Scientist: The starting design is a 94-residue minibinder against a putative zinc ribbon domain-containing protein from Pseudomonadota.

Target: MYNAFMKKLLHQWELEKRRCQSCGMPLQYDPKGGGSEADGTTSGLYCSYCYDHGEFRDPHLSLDQMQARVRQLLRKRNAPWYIRAYMAHRIPTLRRWRSR

Starting binder: NEEEELSEDERLFIEDIIWNAVAAGLSEKEALDIIKKMGIFDEKAAEKIVKKEYDKILKAYEEEPDPDEEPLSKEERKAKGLMTVADYWKKILN

In silico complex, binder last:
Amino acid sequence: MYNAFMKKLLHQWELEKRRCQSCGMPLQYDPKGGGSEADGTTSGLYCSYCYDHGEFRDPHLSLDQMQARVRQLLRKRNAPWYIRAYMAHRIPTLRRWRSR
Amino acid sequence: NEEEELSEDERLFIEDIIWNAVAAGLSEKEALDIIKKMGIFDEKAAEKIVKKEYDKILKAYEEEPDPDEEPLSKEERKAKGLMTVADYWKKILN
Repeated sequence: MYNAFMKKLLHQWELEKRRCQSCGMPLQYDPKGGGSEADGTTSGLYCSYCYDHGEFRDPHLSLDQMQARVRQLLRKRNAPWYIRAYMAHRIPTLRRWRSR
Repeated sequence: NEEEELSEDERLFIEDIIWNAVAAGLSEKEALDIIKKMGIFDEKAAEKIVKKEYDKILKAYEEEPDPDEEPLSKEERKAKGLMTVADYWKKILN
């Protein structure tokens, strides 16, 4: 029966609507709730590990480098391969990497 | 009749559902059944995306294991309670 799984998917989507648009981490899990904008307000788009005072901390990081970083972090934390694949493959859909 | 075009957000959500369904060991038919039961998308447009994307996503999962990993079977993934990525974020940040 899929009812519990569907509820988890809807919950995950609500969390991931508010995920960091640079690295994919849900902002709920950022201790600061988001990175800071130039005026000191909290970003609704980017986490504090990626974004500070209106600028990306690693502005020259490539998409491939971000994907590798996320895979390596997740592997060090013993995330299973299917979680690592998911997280790395979602990065190209994030606003930092898809738009222009 | 012409198929309604899904928004970018709707397309991304359907893709997320497929990623999680494959991770949970679900078939293409099971993934589509879930999407239809959720009832929030145009069914024909959603079915088109599932047919287009499911095999690509499955291949990506099949290519991810490291040499030293023991890949879980479909049955083992289903037995782990249909875990989602959200279940892991809390663990990996603490």

How does it sit?

Colleague: The binder's first two helices lie against the target's Phe5, Met6, Leu9 and Leu10. Its third helix meets the target's Trp81 and Tyr82, while its fifth covers target residues including Pro26, Tyr29, Ile83 and Met87. All structures and outcomes here come from a prediction model, with no assay behind them. Each candidate is compared with the parent, the best design so far.

Scientist: What happens on changing the binder's asparagine 20 to aspartate and glutamate 30 to glycine?

Colleague: Predicted binding is much weaker. Asn20 in helix 1 rests on the target's Leu9, and Glu30 in helix 2 on its Tyr2, but the candidate cannot be placed reliably. A charge beside a hydrophobic patch could be costly, as could a flexible glycine within a helix.

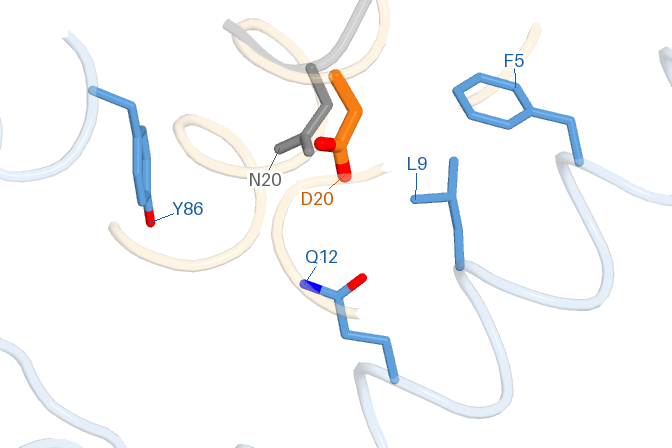
Asparagine 20 to aspartate, with the old side chain gray, the new one orange, and the target's Phe5, Leu9, Gln12 and Tyr86 blue. The close-ups each come from a single predicted structure, whose polar contacts are dashed; the text follows the consensus of the predictions, so the two can differ.

Scientist: And leucine 12 to alanine, alanine 60 to aspartate and arginine 77 to lysine?

Colleague: That set is computed to be strongly unfavorable. In the parent, these residues in helices 1, 3 and 4 touch the target's Thr93, His89 and Tyr82, respectively. Trimming the leucine may remove useful packing, but with no dependable pose, the cause stays open.

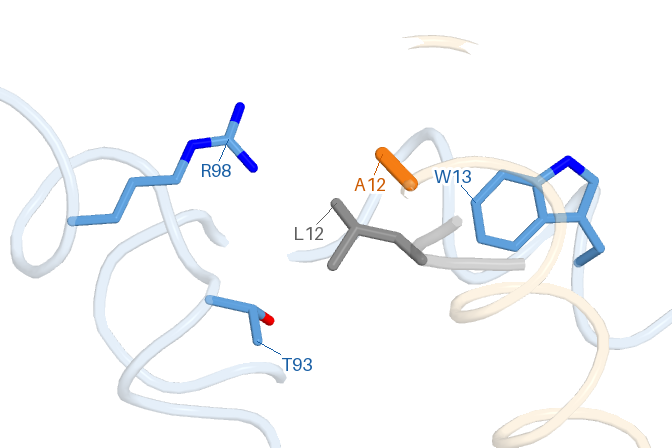
Leucine 12 to alanine, overlaid on the parent's pose, near the target's Trp13, Thr93 and Arg98.

Scientist: How about isoleucine 34 to leucine, proline 65 to valine and isoleucine 92 to alanine?

Colleague: This candidate is less likely to bind, by the model. In helix 2, Leu34 trades the target's Tyr2 for Leu9, and Val65 in a loop picks up the target's Trp81. In helix 5, Ala92 keeps a backbone hydrogen bond to the target's Arg77 but no longer reaches its Leu74. That lost hydrophobic contact may outweigh the gains.

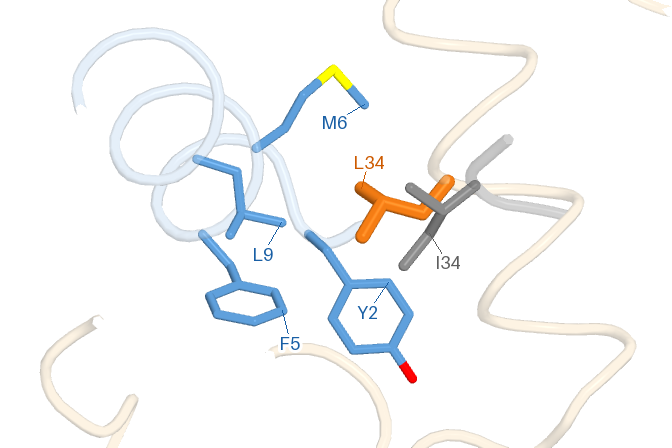
Isoleucine 34 to leucine beside the target's Tyr2, Phe5, Met6 and Leu9.

Scientist: What about tyrosine 88 to tryptophan with tryptophan 89 to leucine?

Colleague: The pair is predicted to stabilize the complex, and this becomes the parent. Both sit in helix 5. Trp88 retains the target's Pro80 and Ile83 and adds its Tyr82. Leu89 keeps the target's Pro26 and Met87 while giving up Gly24, Met25 and Tyr29. Moving the large ring along by one position may fit this nonpolar surface better, though neither mutation can be credited alone.

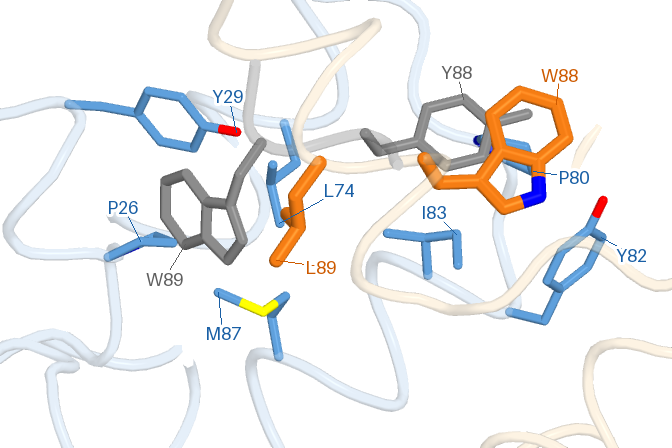
Tyrosine 88 to tryptophan and tryptophan 89 to leucine, with the target's Pro26, Pro80, Tyr82, Ile83 and Met87.

Scientist: What does isoleucine 92 to glutamate do?

Colleague: It is computed to be unfavorable. The backbone hydrogen bond to the target's Arg77 survives, but packing against that residue and the target's Ala79 disappears. Glutamate forms no salt bridge with the arginine, which suggests that this spot calls for a nonpolar side chain despite the nearby positive charge.

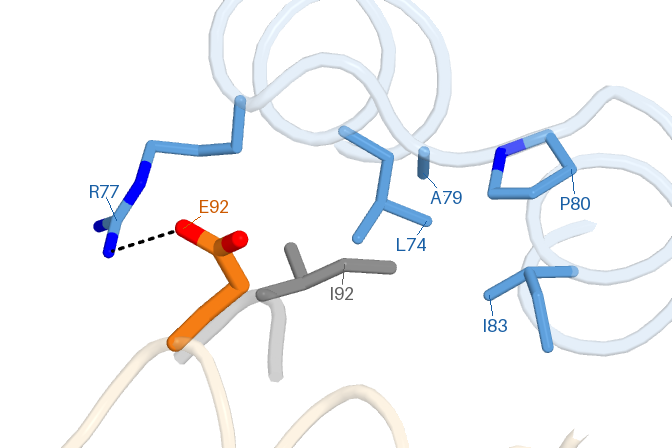
Isoleucine 92 to glutamate near the target's Leu74, Arg77 and Ala79.

Scientist: And aspartate 87 to tyrosine?

Colleague: Predicted binding is weaker. Asp87, in helix 5, forms a salt bridge with the target's Lys8, whereas tyrosine finds no lasting partner. The binder's neighboring Thr84 and Ala86 also lose hydrogen bonds to the target's Gln12. The ring seems to offer nothing in place of the charge pair.

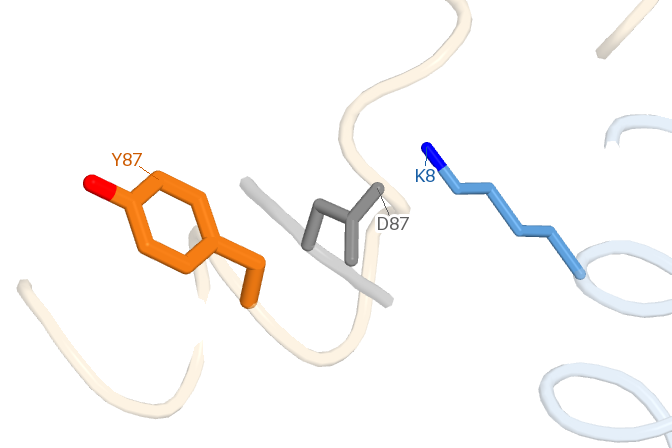
Aspartate 87 to tyrosine beside the target's Lys8.

Scientist: Suppose the mutations are lysine 37 to leucine, tyrosine 61 to phenylalanine and aspartate 87 to asparagine?

Colleague: They are predicted to destabilize the complex severely. In the parent, Lys37 in helix 2 touches the target's Met6, Tyr61 in helix 3 meets its Tyr82, and Asp87 pairs with its Lys8. The candidate has no trustworthy pose. Removing the aspartate's charge is a plausible cause, but the other mutations may contribute.

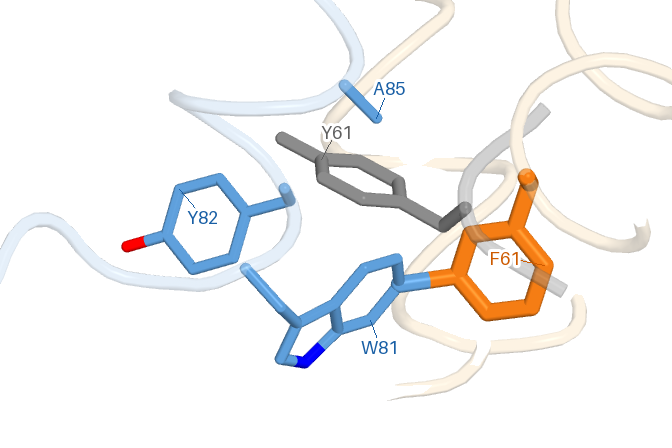
Tyrosine 61 to phenylalanine near the target's Trp81, Tyr82 and Ala85.

Scientist: How does glutamate 28 to lysine fare?

Colleague: It is computed to be favorable and is carried forward. Neither side chain at this helix 2 position holds a contact with the target, so direct contacts do not explain the gain. Elsewhere, the binder's Asp16 regains a salt bridge to the target's Arg90, and its Glu30 settles against the target's Tyr2. The effect may be indirect.

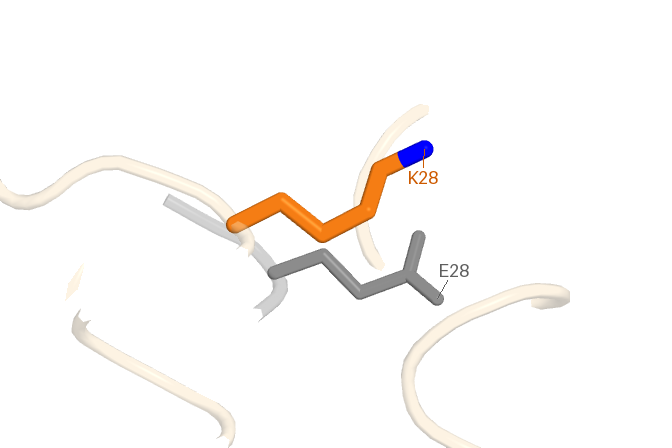
Glutamate 28 to lysine, with no target residue close enough to show.

Scientist: What comes of aspartate 16 to histidine, alanine 79 to glutamate and lysine 80 to arginine?

Colleague: Predicted binding is stronger, and all three enter the parent. In helix 1, Asp16 pairs with the target's Arg90 but also lies near its negatively charged Glu16. His16 sheds both interactions while keeping a hydrogen bond to the target's Gln12 and contact with its Tyr86. In helix 4, Glu79 stays out of contact, like the alanine. Arg80, unlike the lysine, reaches the target, lying against Pro80 and hydrogen bonding to the backbone of Asn78.

The binder also shifts, and its Asp9 now pairs with the target's Arg19 and Arg90. Relief of repulsion and the new polar contacts could both help, but their shares cannot be separated.

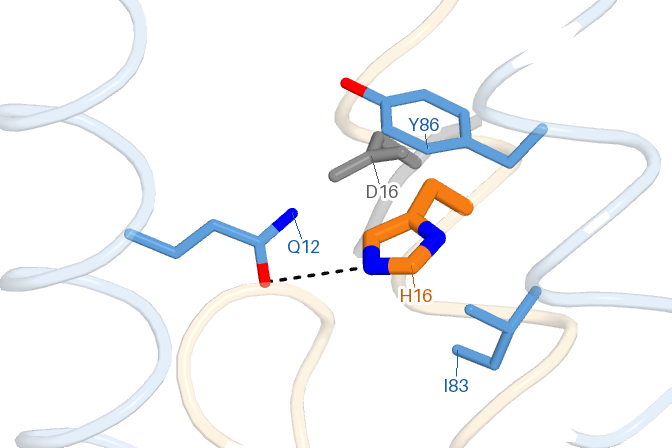
Aspartate 16 to histidine, with the old binder overlaid on the new pose, near the target's Gln12, Ile83 and Tyr86.

Scientist: What about aspartate 87 to asparagine on its own?

Colleague: The model makes it far less likely to bind. Asparagine is nearly the same size but neutral, and the salt bridge to the target's Lys8 vanishes, as do those made by the binder's distant Asp9. Taken with the tyrosine result, this points to negative charge as the useful feature at binder position 87.

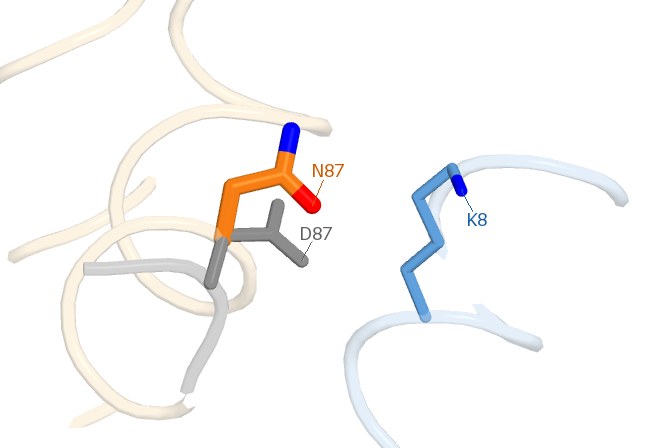
Aspartate 87 to asparagine beside the target's Lys8.

Scientist: And tryptophan 19 to leucine with asparagine 20 to arginine?

Colleague: That helix 1 pair is computed to be highly unfavorable. Leu19 still meets the target's Trp81 and Tyr82, and Arg20 extends beyond the target's Phe5 to its Leu9 and Tyr82. However, the binder's Tyr61 loses that same Tyr82, and its Glu64 and Arg80 lose hydrogen bonds. The long arginine may crowd the site, or leucine may cover the aromatic rings less well.

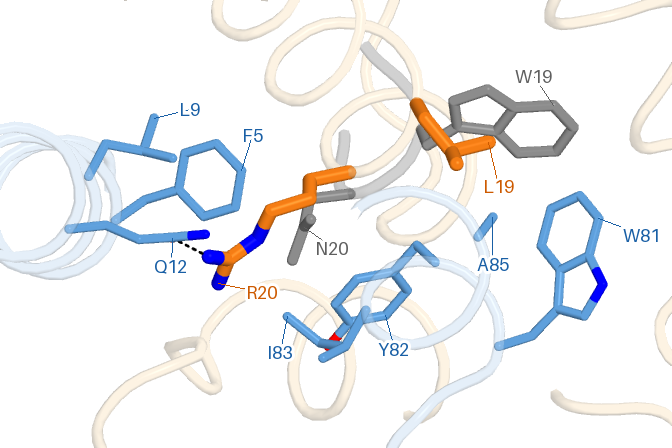
Tryptophan 19 to leucine and asparagine 20 to arginine, with the target's Phe5, Leu9, Trp81 and Tyr82.

Scientist: What is the effect of lysine 90 to phenylalanine?

Colleague: Predicted binding is much weaker. Both side chains lie against the target's Tyr29 from helix 5, and nothing else changes in the contacts, so they leave the drop unexplained. Placing one aromatic ring beside another does not guarantee a gain.

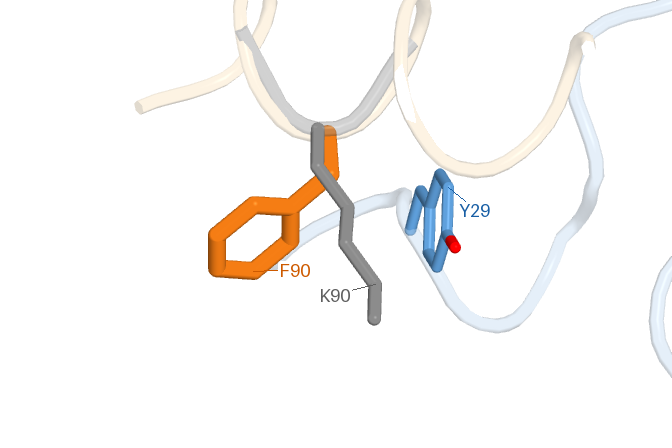
Lysine 90 to phenylalanine beside the target's Tyr29.

Scientist: How about leucine 12 to isoleucine and leucine 82 to phenylalanine?

Colleague: Together they are predicted to destabilize the complex greatly. Ile12 keeps the target's Arg90 and adds its Thr93. Phe82, in helix 4, keeps the target's Phe5 and adds its Leu9, but loses a backbone hydrogen bond to its Lys8. The binder's His16, Ile17 and Asn20 each lose an interaction too, suggesting that the new shapes disturb how helix 1 sits.

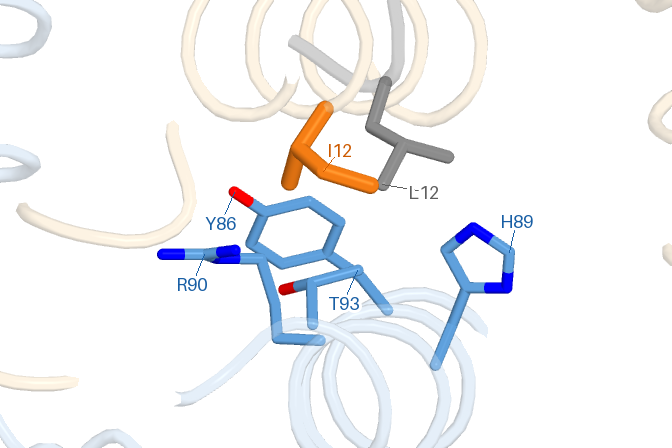
Leucine 12 to isoleucine near the target's Tyr86, His89, Arg90 and Thr93.

Scientist: What does aspartate 68 to asparagine do?

Colleague: This candidate is much less likely to bind, by the model. Asp68, in the loop after helix 3, forms a salt bridge with the target's Arg75, and the neutral amide lets go. The binder shifts and loses its Asp9 salt bridges as well, so the loop's charge pair may help hold the overall orientation.

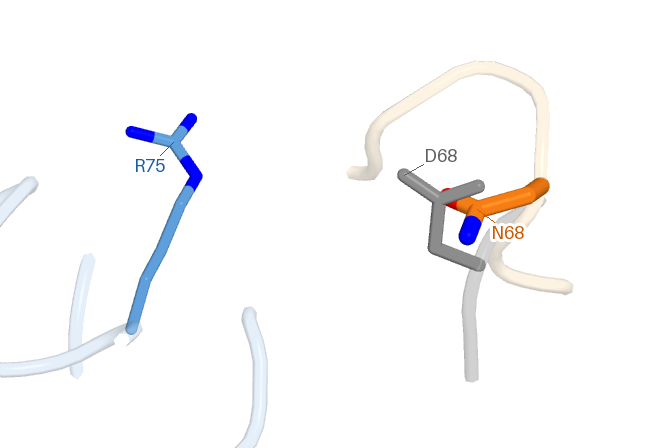
Aspartate 68 to asparagine beside the target's Arg75.

Scientist: And histidine 16 to threonine?

Colleague: It is computed to be unfavorable. Threonine hydrogen bonds to the target's Arg90 but gives up histidine's contacts with the target's Gln12 and Tyr86. Again the binder moves and its Asp9 salt bridges break. The short, branched side chain probably cannot span the space that the ring occupies.

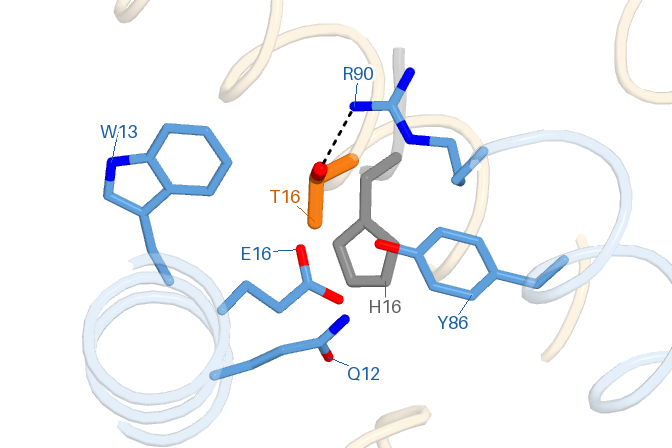
Histidine 16 to threonine, with the old binder overlaid on the new pose, near the target's Gln12, Tyr86 and Arg90.

Scientist: What happens with phenylalanine 13 to isoleucine, asparagine 20 to glycine and tryptophan 88 to aspartate?

Colleague: Predicted binding is far weaker. In the parent, Phe13 lies on the target's Gln12, Trp13 and Glu16, Asn20 on its Phe5, and Trp88 across its Asn78, Ala79, Pro80 and Ile83. No reliable arrangement emerges for the candidate. Losing aromatic surface, loosening helix 1 and putting a charge on a largely nonpolar patch could all contribute.

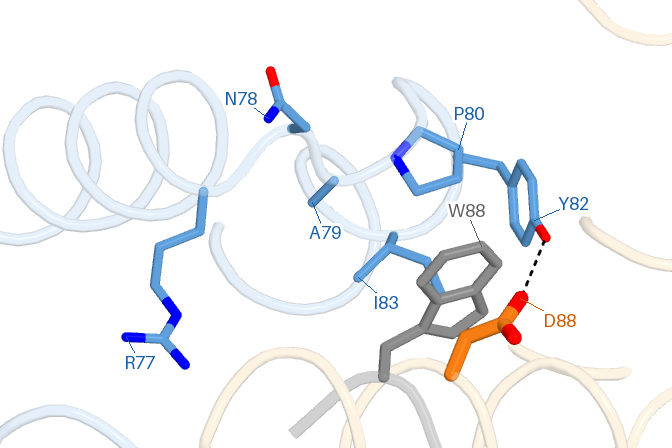
Tryptophan 88 to aspartate near the target's Asn78, Ala79, Pro80 and Ile83.

Scientist: What about glutamate 69 to methionine with valine 85 to tyrosine?

Colleague: They are predicted to destabilize the complex sharply. Glu69, in a loop, only grazes the target's Ala79 and Pro80, and methionine holds no contact. Val85, in helix 5, nestles among the target's Ile83, Tyr86 and Met87, with a backbone hydrogen bond to its Gln12. Tyrosine loses all of that, possibly because it is too large for the space, though its effect is not isolated.

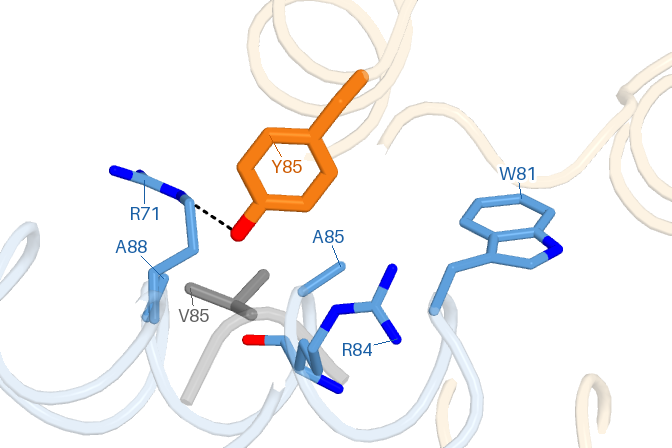
Valine 85 to tyrosine, with the old binder overlaid on the new pose, and the target's Arg71, Trp81, Arg84 and Ala85.

Scientist: Which design comes out best overall?

Colleague: The one combining tyrosine 88 to tryptophan, tryptophan 89 to leucine, glutamate 28 to lysine, aspartate 16 to histidine, alanine 79 to glutamate and lysine 80 to arginine. Its predicted binding is far stronger than the starting design's, and its interface is modelled with confidence.

Final binder: NEEEELSEDERLFIEHIIWNAVAAGLSKKEALDIIKKMGIFDEKAAEKIVKKEYDKILKAYEEEPDPDEEPLSKEERKERGLMTVADWLKKILN

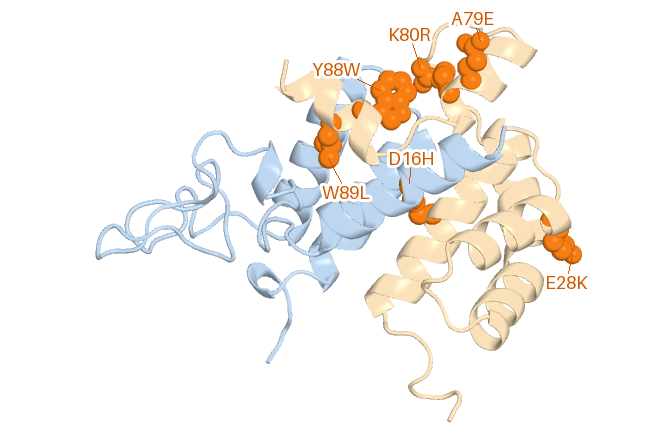
The final complex, with the target pale blue, the binder pale orange and the side chains that differ from the start as orange spheres.

Scientist: So what does this target want from a binder?

Colleague: The predictions favor a close hydrophobic fit supported by specific charge pairs. The binder's Ile17, Leu26, Ile34 and Met38 cover the target's first helix, with its aromatic Phe13 against the target's Trp13, while its Trp19 meets the target's Trp81 and Tyr82. In binder helix 5, the favored pattern is compact Val85, broad Trp88 alongside the smaller Leu89, and nonpolar Ile92.

Among the binder's polar positions, the clearest preferences are for negative charges at 68 and 87, facing the target's Arg75 and Lys8, for histidine over threonine at 16, and for lysine over phenylalanine at 90. The binder's Asp9 and Arg80 add polar contacts whose individual worth is less certain.

The predictions argue against neutralizing binder positions 68 or 87 or putting an acid at 92. More tentatively, since these mutations come in combinations, they also discourage replacing the binder's Asn20, adding glycine to its helices and enlarging its Val85.